# A nanobody against a response regulator receiver protein

The surface covered by this nanobody consisted of an exposed helix bearing aromatic side chains, a neighbouring loop, and the beginning of a second helix. It belonged to a response regulator receiver protein from Candidatus Koribacter versatilis. All structures and binding outcomes described here were computed, with no experimental measurements behind them.

Target sequence: MSKQPKILFVEDSIFFRKAVTQTLTNEGFEVQTAATGEEALQRAQNETPDMILLDMMLPRLDGMMVLRILRSGEKTRNIPVIVLSGNAMERDRATAQKLGISHYFRKDASPITELVTTMRAMLGVVA

Starting nanobody: QVQLVESGGGLVQAGGSLRLSCAASGRTSSIKAMGWFRQAPGKEREFVAAINWSSGSTYYADSVKGRFTISRDNAKNTVYLQMNSLKPEDTAVYYCAASQFDREPTTSLLYPYWGQGTQVTVSS

Structure prediction before any mutation:
């Protein structure tokens, strides 16, 4: 029996966080959440998830800053990151790509099935 | 587990009308919202219309307001999209989607169930 991939899902919206977590858990992922950038950095450092789903719109410490800090940390710099964005600004996508994200998904354009397929491919998990 | 099957697509002249249908089967009692999204060649998929299953509240993208009408038939677990005054820019593959969530019906990431899509082509 293969080990469940551990996902850190960073999202400040209570409803969106719960809804996506439910779907990802049903798809076989172990999901931990963070509501703020500060919490995300603490959990990534302490729990070393297999992958981070990072919402760019976070209070105080935004997702781009979280990404920069993750990439500077010895324990966290190589964790795969998928960015979720509610607004597809080309400038933000390009900056995130320079910081080594694996994928960039728009919340309002991407079906969750494509997100799950991408996550499985990145983690080497067969459906 | 929910399966969705779209029908009603086709070729129509600008100014014409089409009616799309989407029938749901499987665990349909869990459905709280159904909607339509579309994807034109070379473009990202975009929200078109959605309906809250219990309340009947409807939601439309600005680009289709006044021309498209979403409706439902609860007995048949079917949602319809009446598309009037069609324009060439409405040309796309139209996808039906269903969700167990009754909030944020315009957000595609909240829809775990999707149909295969039906082509709508509007000629000038």
């Amino acid at each position: 029996m293969s080990k469940q991939p551990k996902i850190l899902f960073v999202e400040d919206s209570i409803f969106f966080r719960k809804a996506v977590t439910q779907t990802l858990t049903n798809e076989g992922f172990e999901v931990q959440t963070a509501a703020t950038g500060e919490e995300a950095l603490q959990r990534a450092q302490n729990e070393t998830p297999d992958m981070i789903l990072l919402d760019m719109m976070l209070p105080r410490l935004d997702g781009m800053m979280v990404l920069r800090i993750l990439r500077s940390g010895e324990k966290t710099r190589n964790i795969p990151v998928i960015v979720l964005s509610g607004n597809a600004m080309e400038r933000d996508r390009a900056t995130a790509q320079k910081l080594g994200i694996s994928h960039y998904f728009r919340k309002d354009a991407s079906p969750i099935t494509e997100l799950v397929t991408t996550m499985r491919a990145m983690l080497g998990v067969v459906a | 587990q929910v399966q969705l099957v779209e029908s009603g697509g086709g070729l129509v002249q600008a100014g014409g009308s089409l009616r799309l249908s989407c029938a749901a089967s499987g665990r349909t009692s869990s459905i709280k919202a159904m909607g339509w999204f579309r994807q034109a060649p070379g473009k990202e998929r975009e929200f078109v219309a959605a309906i809250n299953w219990s309340s009947g509240s409807t939601y439309y993208a600005d680009s289709v307001k006044g021309r498209f009408t979403i409706s439902r038939d609860n007995a048949k677990n079917t949602v319809y999209l009446q598309m009037n005054s069609l324009k060439p820019e409405d040309t796309a593959v139209y996808y039906c989607a269903a969700s167990q969530f009754d909030r944020e019906p315009t957000t595609s990431l909240l829809y775990p169930y999707w149909g295969q899509g039906t082509q709508v082509t509007v000629s000038s």

Residues are numbered sequentially along each chain, without an antibody numbering scheme. In the starting model, the binder made most of its contacts through its third complementarity-determining region (CDR3). Binder residues F101, R103, E104 and L110 gathered around target F15, while binder T107, S108 and L109 lay along the target loop beginning at K107. From the framework, E44 formed salt bridges with target R93 and R106, and W114 rested on target P111.

Each variant was made from the reference, meaning the best design up to that point, and compared with it. Substitutions always refer to the binder.

## CDR3 around the aromatic helix

In silico, the affinity of the Q100->T variant declined relative to the starting design. Binder Q100 had only grazed target Q22, and with threonine the complex could not be modelled reliably. So marginal a contact did not explain the loss, although a shorter, branched side chain may have altered the shape of CDR3.

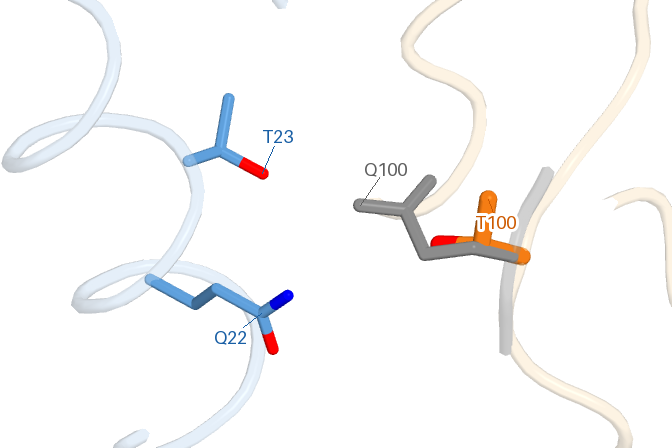
Q100->T is shown near target Q22 and T23, with the old side chain in gray, the new one in orange and target residues in blue. Each close-up shows one of several predicted models, with close polar atoms joined by dashes; the text follows the consensus of the predictions, so the two can differ.

With R103->Y, the predicted affinity for the target fell sharply. The arginine had lain against target F15, and the tyrosine variant had no dependable binding geometry. Arginine can offer an aromatic ring both a flexible hydrocarbon stem and a flat, positively charged tip, a combination that tyrosine may have been unable to replace.

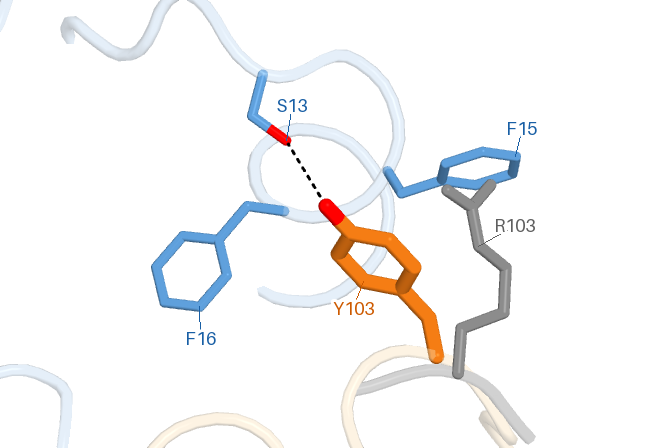
R103->Y is shown beside target S13, F15 and F16.

Once Y111->W was in place, the nanobody was predicted to bind far more loosely. Binder Y111 had made only glancing contact with target I112, yet the variant could not be placed on the target with confidence. The cause may have lain within the nanobody, where a larger ring could have disturbed CDR3.

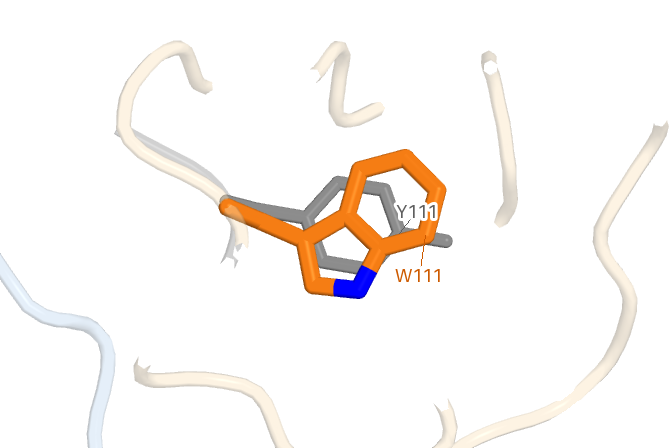
Y111->W is shown with no target residue close enough to be drawn.

Benchmarked against the reference, the R103->F/L109->F variant ranked far lower for predicted binding. Binder R103 had contacted target F15, while binder L109 had sat among target F16, K107, S110, I112 and L115, with a backbone hydrogen bond to K107. No reliable complex emerged, and the effects of the two substitutions could not be separated. The starting design remained the reference.

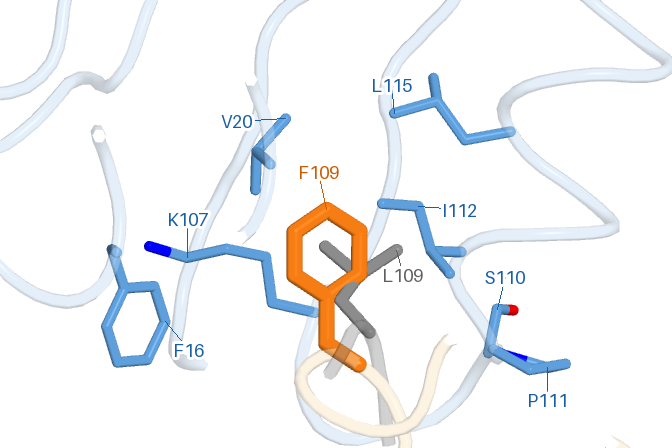
The L109->F substitution is shown among target F16, V20, K107, I112 and L115.

## Along the target loop

In the S108->I/P112->I variant, the modelled association with the target was stronger than in the reference. Binder S108 had hydrogen-bonded to the backbone of target K107, A109 and S110, whereas isoleucine lay along the target loop from D108 to P111. At binder position 112, a proline that had only skimmed the surface gave way to an isoleucine resting against the target's own I112. Binder L109 also gained a backbone hydrogen bond with target I112.

Hydrogen bonds at a surface compete with water, so exchanging them for close nonpolar contact can be favorable. That may have happened here, though neither substitution was tested alone. Both were carried forward in the new reference.

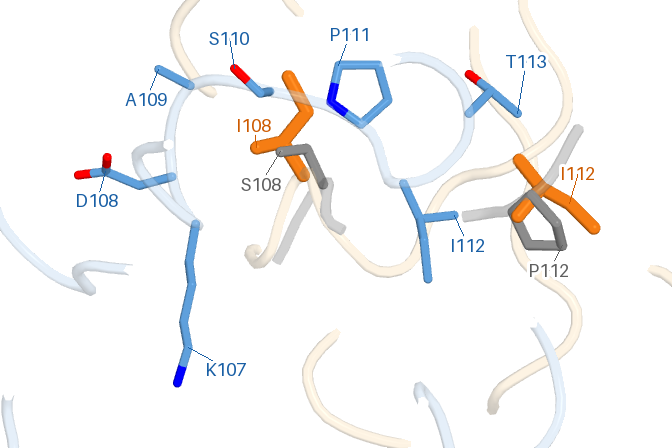
S108->I/P112->I is shown along the target segment from K107 to T113.

## The helix face and the adjoining hydrophobic patch

The computed affinity of the F101->M variant declined relative to this new reference. Methionine reached target F15 and A19, just as phenylalanine had. Since the partners were unchanged, the difference probably lay in the quality of the fit, with a flat, rigid ring suiting the helix face better than a flexible chain.

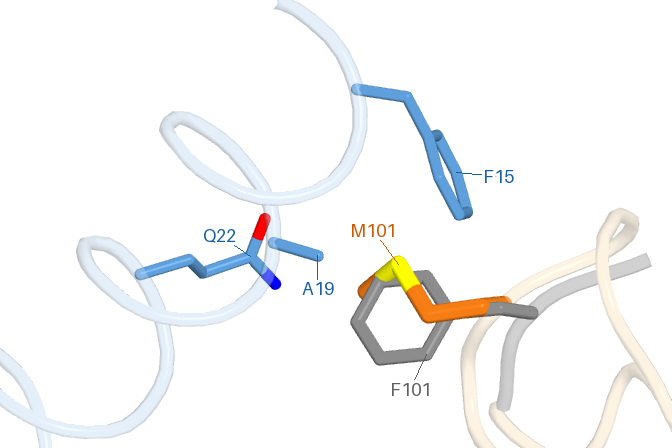
F101->M is shown against target F15, A19 and Q22.

With L109->D, the expected affinity fell steeply. In the reference, the leucine touched target K107 and I112 and shared a backbone hydrogen bond with the latter. The aspartate variant found no convincing position on the target. Despite the nearby lysine, the cost of stripping water from a carboxylate was probably too high in these largely nonpolar surroundings.

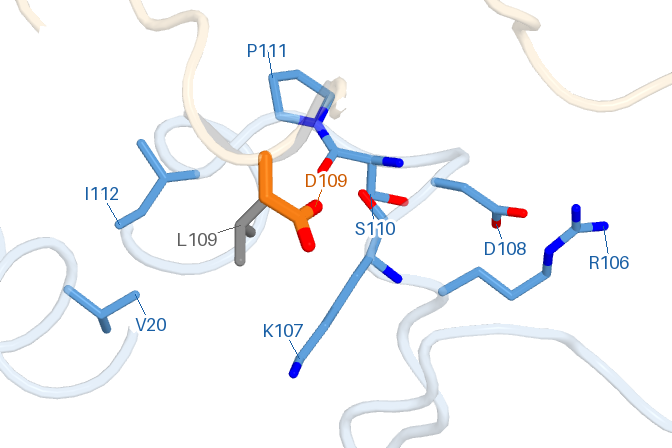
L109->D is laid onto the earlier design's pose, near target V20, K107, S110 and I112.

Once L109->S/L110->D was introduced, the nanobody was predicted to hold the target much more loosely. Binder L109 had met target K107 and I112, and binder L110 had covered target F15 and F16. With small polar residues at both positions, the modelled arrangement became uncertain. Loss of hydrophobic contact was a likely cause, though each position's share was unknown.

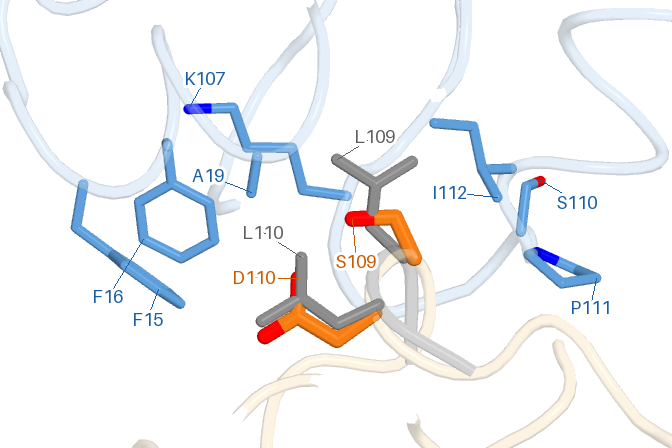
L109->S/L110->D is laid onto the earlier design's pose, near target F15, F16, K107 and I112.

Set against the reference, the R103->M variant ranked far lower for computed binding. Arginine had leaned on target F15, and the methionine variant yielded no trustworthy complex. Methionine is long and flexible but uncharged. Together with the tyrosine result, this suggested that nonpolar bulk was insufficient and that arginine's charge or hydrogen bonding mattered.

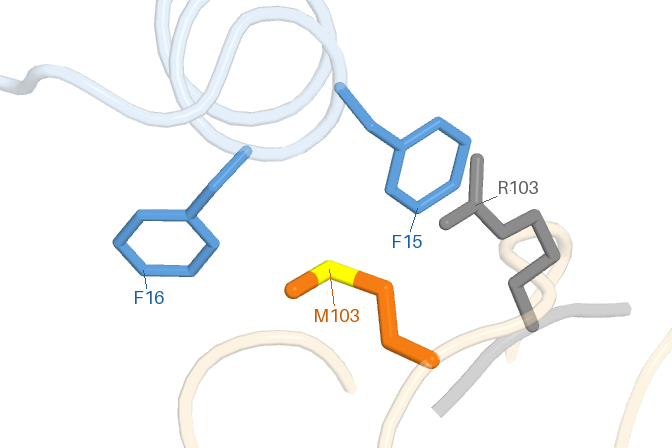
R103->M is shown beside target F15 and F16.

In the F101->R variant, predicted binding was much weaker than in the reference. The phenylalanine had covered target F15 and A19, whereas arginine left the binder without a well-defined placement. A charged group was presumably a poor match for this nonpolar spot. Binder positions 101 and 103 thus appeared to need different chemistry, even though they touched the same target ring.

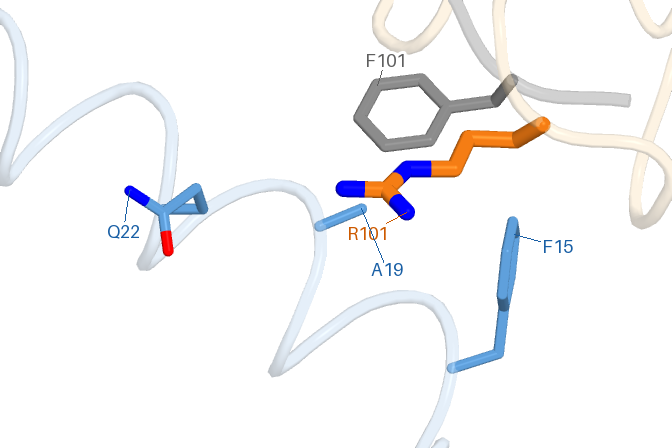
F101->R is shown against target F15, A19 and Q22.

In silico, the affinity of the L109->F variant improved greatly over the reference. Phenylalanine kept the contacts with target K107 and I112, including the backbone hydrogen bond, and also reached target V20, F105 and L115. Nearby, binder I112 gained a contact with target T113. The larger ring appeared to fill a hydrophobic pocket between the helices and a strand more completely than leucine had, and this variant became the reference.

The same substitution had fared badly alongside R103->F. The contrast pointed to the loss of arginine as the earlier problem, although binder positions 108 and 112 had also changed in the meantime.

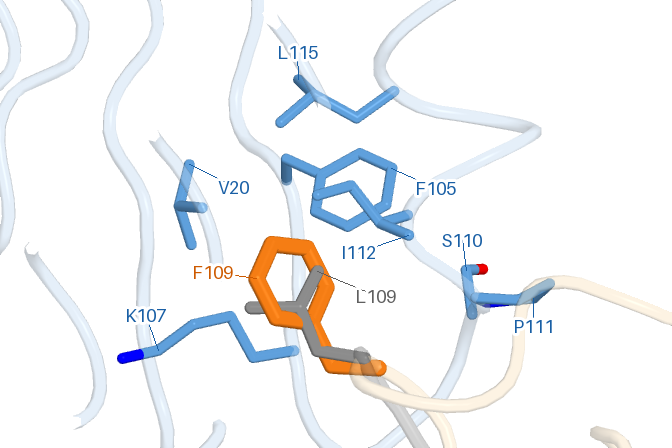
L109->F is shown among target V20, F105, K107, I112 and L115.

## Around the rim of the pocket

With E104->I/I108->V, the modelled affinity fell markedly. Binder E104 had lain against target F15 and F16, but isoleucine made no lasting contact there. The smaller valine at position 108 retained target S110 and P111 while losing D108 and A109. Elsewhere, binder F109 exchanged target V20 for F16, and binder E44 came close to the similarly charged target D108. Any of these changes could have contributed, so neither substitution could be blamed alone.

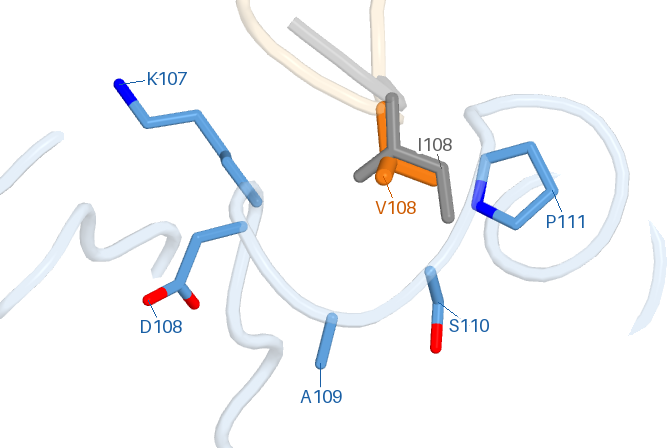
The I108->V substitution is shown along the target loop from K107 to P111.

Once I112->V was made, the nanobody was predicted to bind about as before. The isoleucine had rested on target T113, whereas valine only brushed target T23, I112 and T113. Close contact at this edge apparently contributed little. The reference kept its isoleucine.

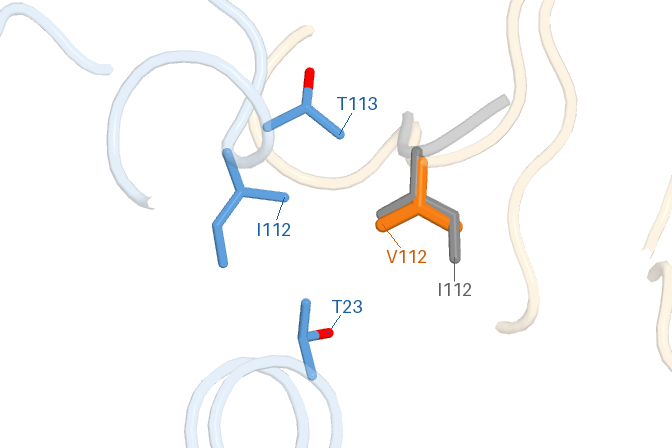
Binder I112->V is shown near target T23, I112 and T113.

Compared with the reference, the L110->E variant ranked far lower for predicted binding. Leucine had covered target F15 and F16, but glutamate scarcely reached F16. The surrounding contacts shifted too: binder F101 traded target F15 for V20, binder F109 traded target V20 for F16, and target F16 gained binder R103 while losing E104. A charge beside the target's aromatic rings seemed to unsettle the whole cluster, and the new contacts did not compensate.

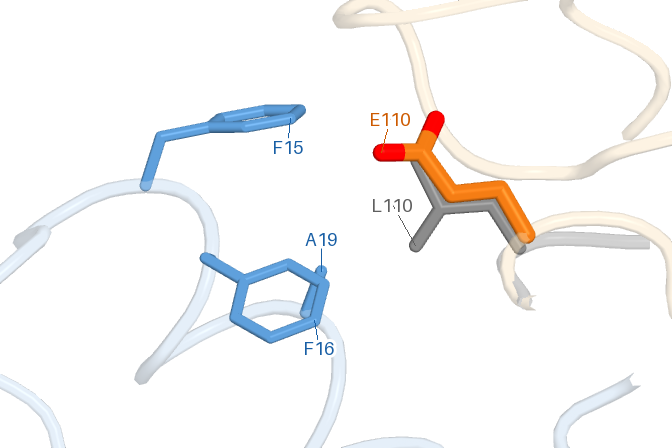
L110->E is shown beside target F15, F16 and A19.

## The CDR3 backbone and the central contacts

In the P105->I variant, computed binding was stronger than in the reference. Neither proline nor isoleucine made a persistent contact with the target, but binder L110 now reached target A19. The effect was therefore probably indirect. Proline restricts the backbone, and replacing it may have let CDR3 settle more closely against the helix. The substitution was carried into the new reference.

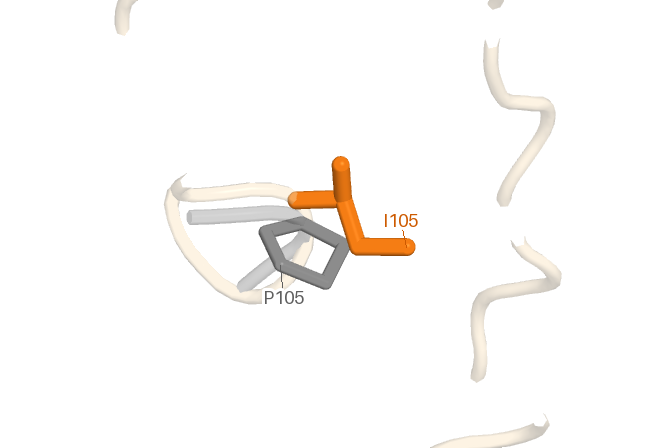
P105->I is shown with no target residue near enough to be drawn.

The predicted affinity of the R103->G/L110->V variant declined steeply relative to that reference. Glycine preserved only a trace of arginine's contact with target F15, and valine kept F15 but lost target F16 and A19. Binder F109 gained target F16, while binder I112 lost target T113. Both substitutions removed side-chain bulk from the helix face, which plausibly explained the result without showing which mattered more.

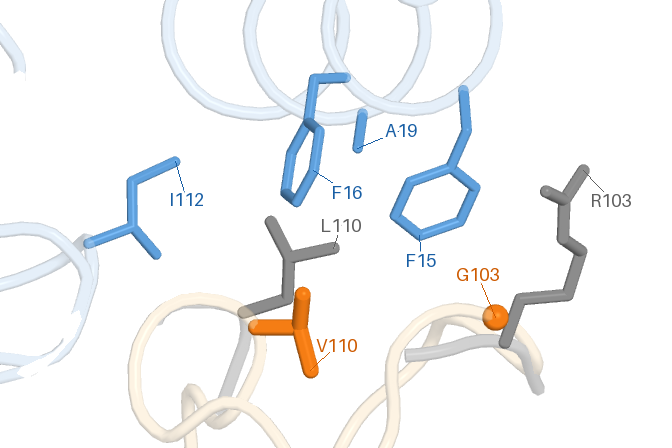
R103->G/L110->V is shown near target F15, F16, A19 and I112.

With F101->L, the computed affinity fell sharply. Leucine still met target F15 and A19 but no longer reached Q22, which phenylalanine touched in this reference. Binder L110 also lost target A19, and binder I112 lost target T113. As with methionine, hydrophobic character alone seemed unable to replace the shape and reach of the aromatic ring.

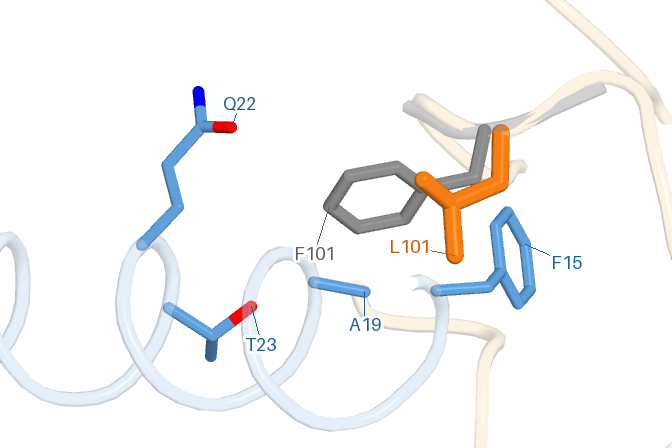
F101->L is shown against target F15, A19, Q22 and T23.

Once F109->W was in place, the nanobody was expected to bind about as tightly as the reference. Tryptophan retained phenylalanine's partners and its backbone hydrogen bond, and added contacts with target F16 and P111. The pocket apparently accepted a larger ring, but the extra contact brought no clear benefit. Phenylalanine was retained.

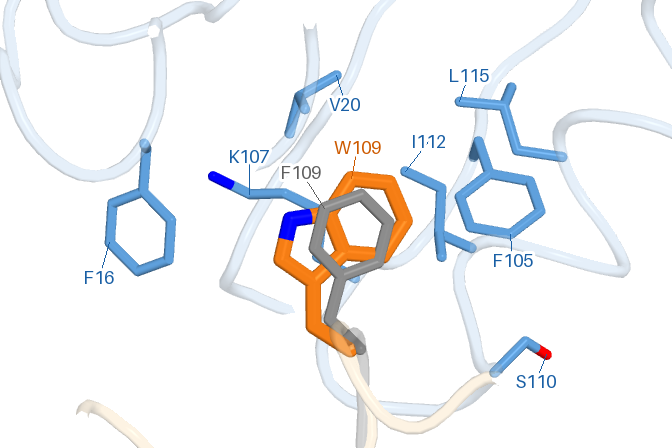
F109->W is shown among target F16, V20, F105, K107, I112 and L115.

## The interface as a whole

The best design overall carried P105->I/S108->I/L109->F/P112->I. It ranked far above the starting nanobody for predicted binding, and its interface was modelled with confidence.

Final nanobody: QVQLVESGGGLVQAGGSLRLSCAASGRTSSIKAMGWFRQAPGKEREFVAAINWSSGSTYYADSVKGRFTISRDNAKNTVYLQMNSLKPEDTAVYYCAASQFDREITTIFLYIYWGQGTQVTVSS

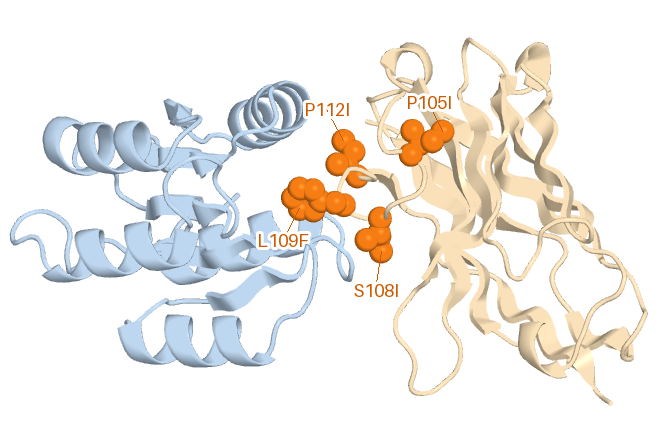
The whole final complex is shown with the target in pale blue, the binder in pale orange and the side chains that differ from the start as orange spheres.

The predictions favored a binder that covered the target's aromatic helix and filled the pocket beside it. Binder position 109 was best served by phenylalanine or tryptophan, which reached target V20, F105 and L115 while the backbone hydrogen-bonded to target I112. Around target F15, F16 and A19, the preferred binder residues were phenylalanine at 101, arginine at 103 and leucine at 110. Binder E104 also belonged to this cluster, although its contribution was never isolated.

Toward the edges, the predictions favored isoleucine at binder position 108, lying along the target loop. It was introduced together with isoleucine at 112, where valine served about equally well. Isoleucine was also preferred to proline at binder position 105, probably for its effect on CDR3 shape. In the framework, E44 remained paired with target R106 and W114 stayed against target P111.

The changes to avoid, according to the predictions, were charged or small polar residues at the binder's hydrophobic positions 101, 109 and 110, loss of the ring at 101, and replacement of R103. Binder Q100 and Y111 were also better kept than changed to threonine and tryptophan, respectively, even though they hardly met the target.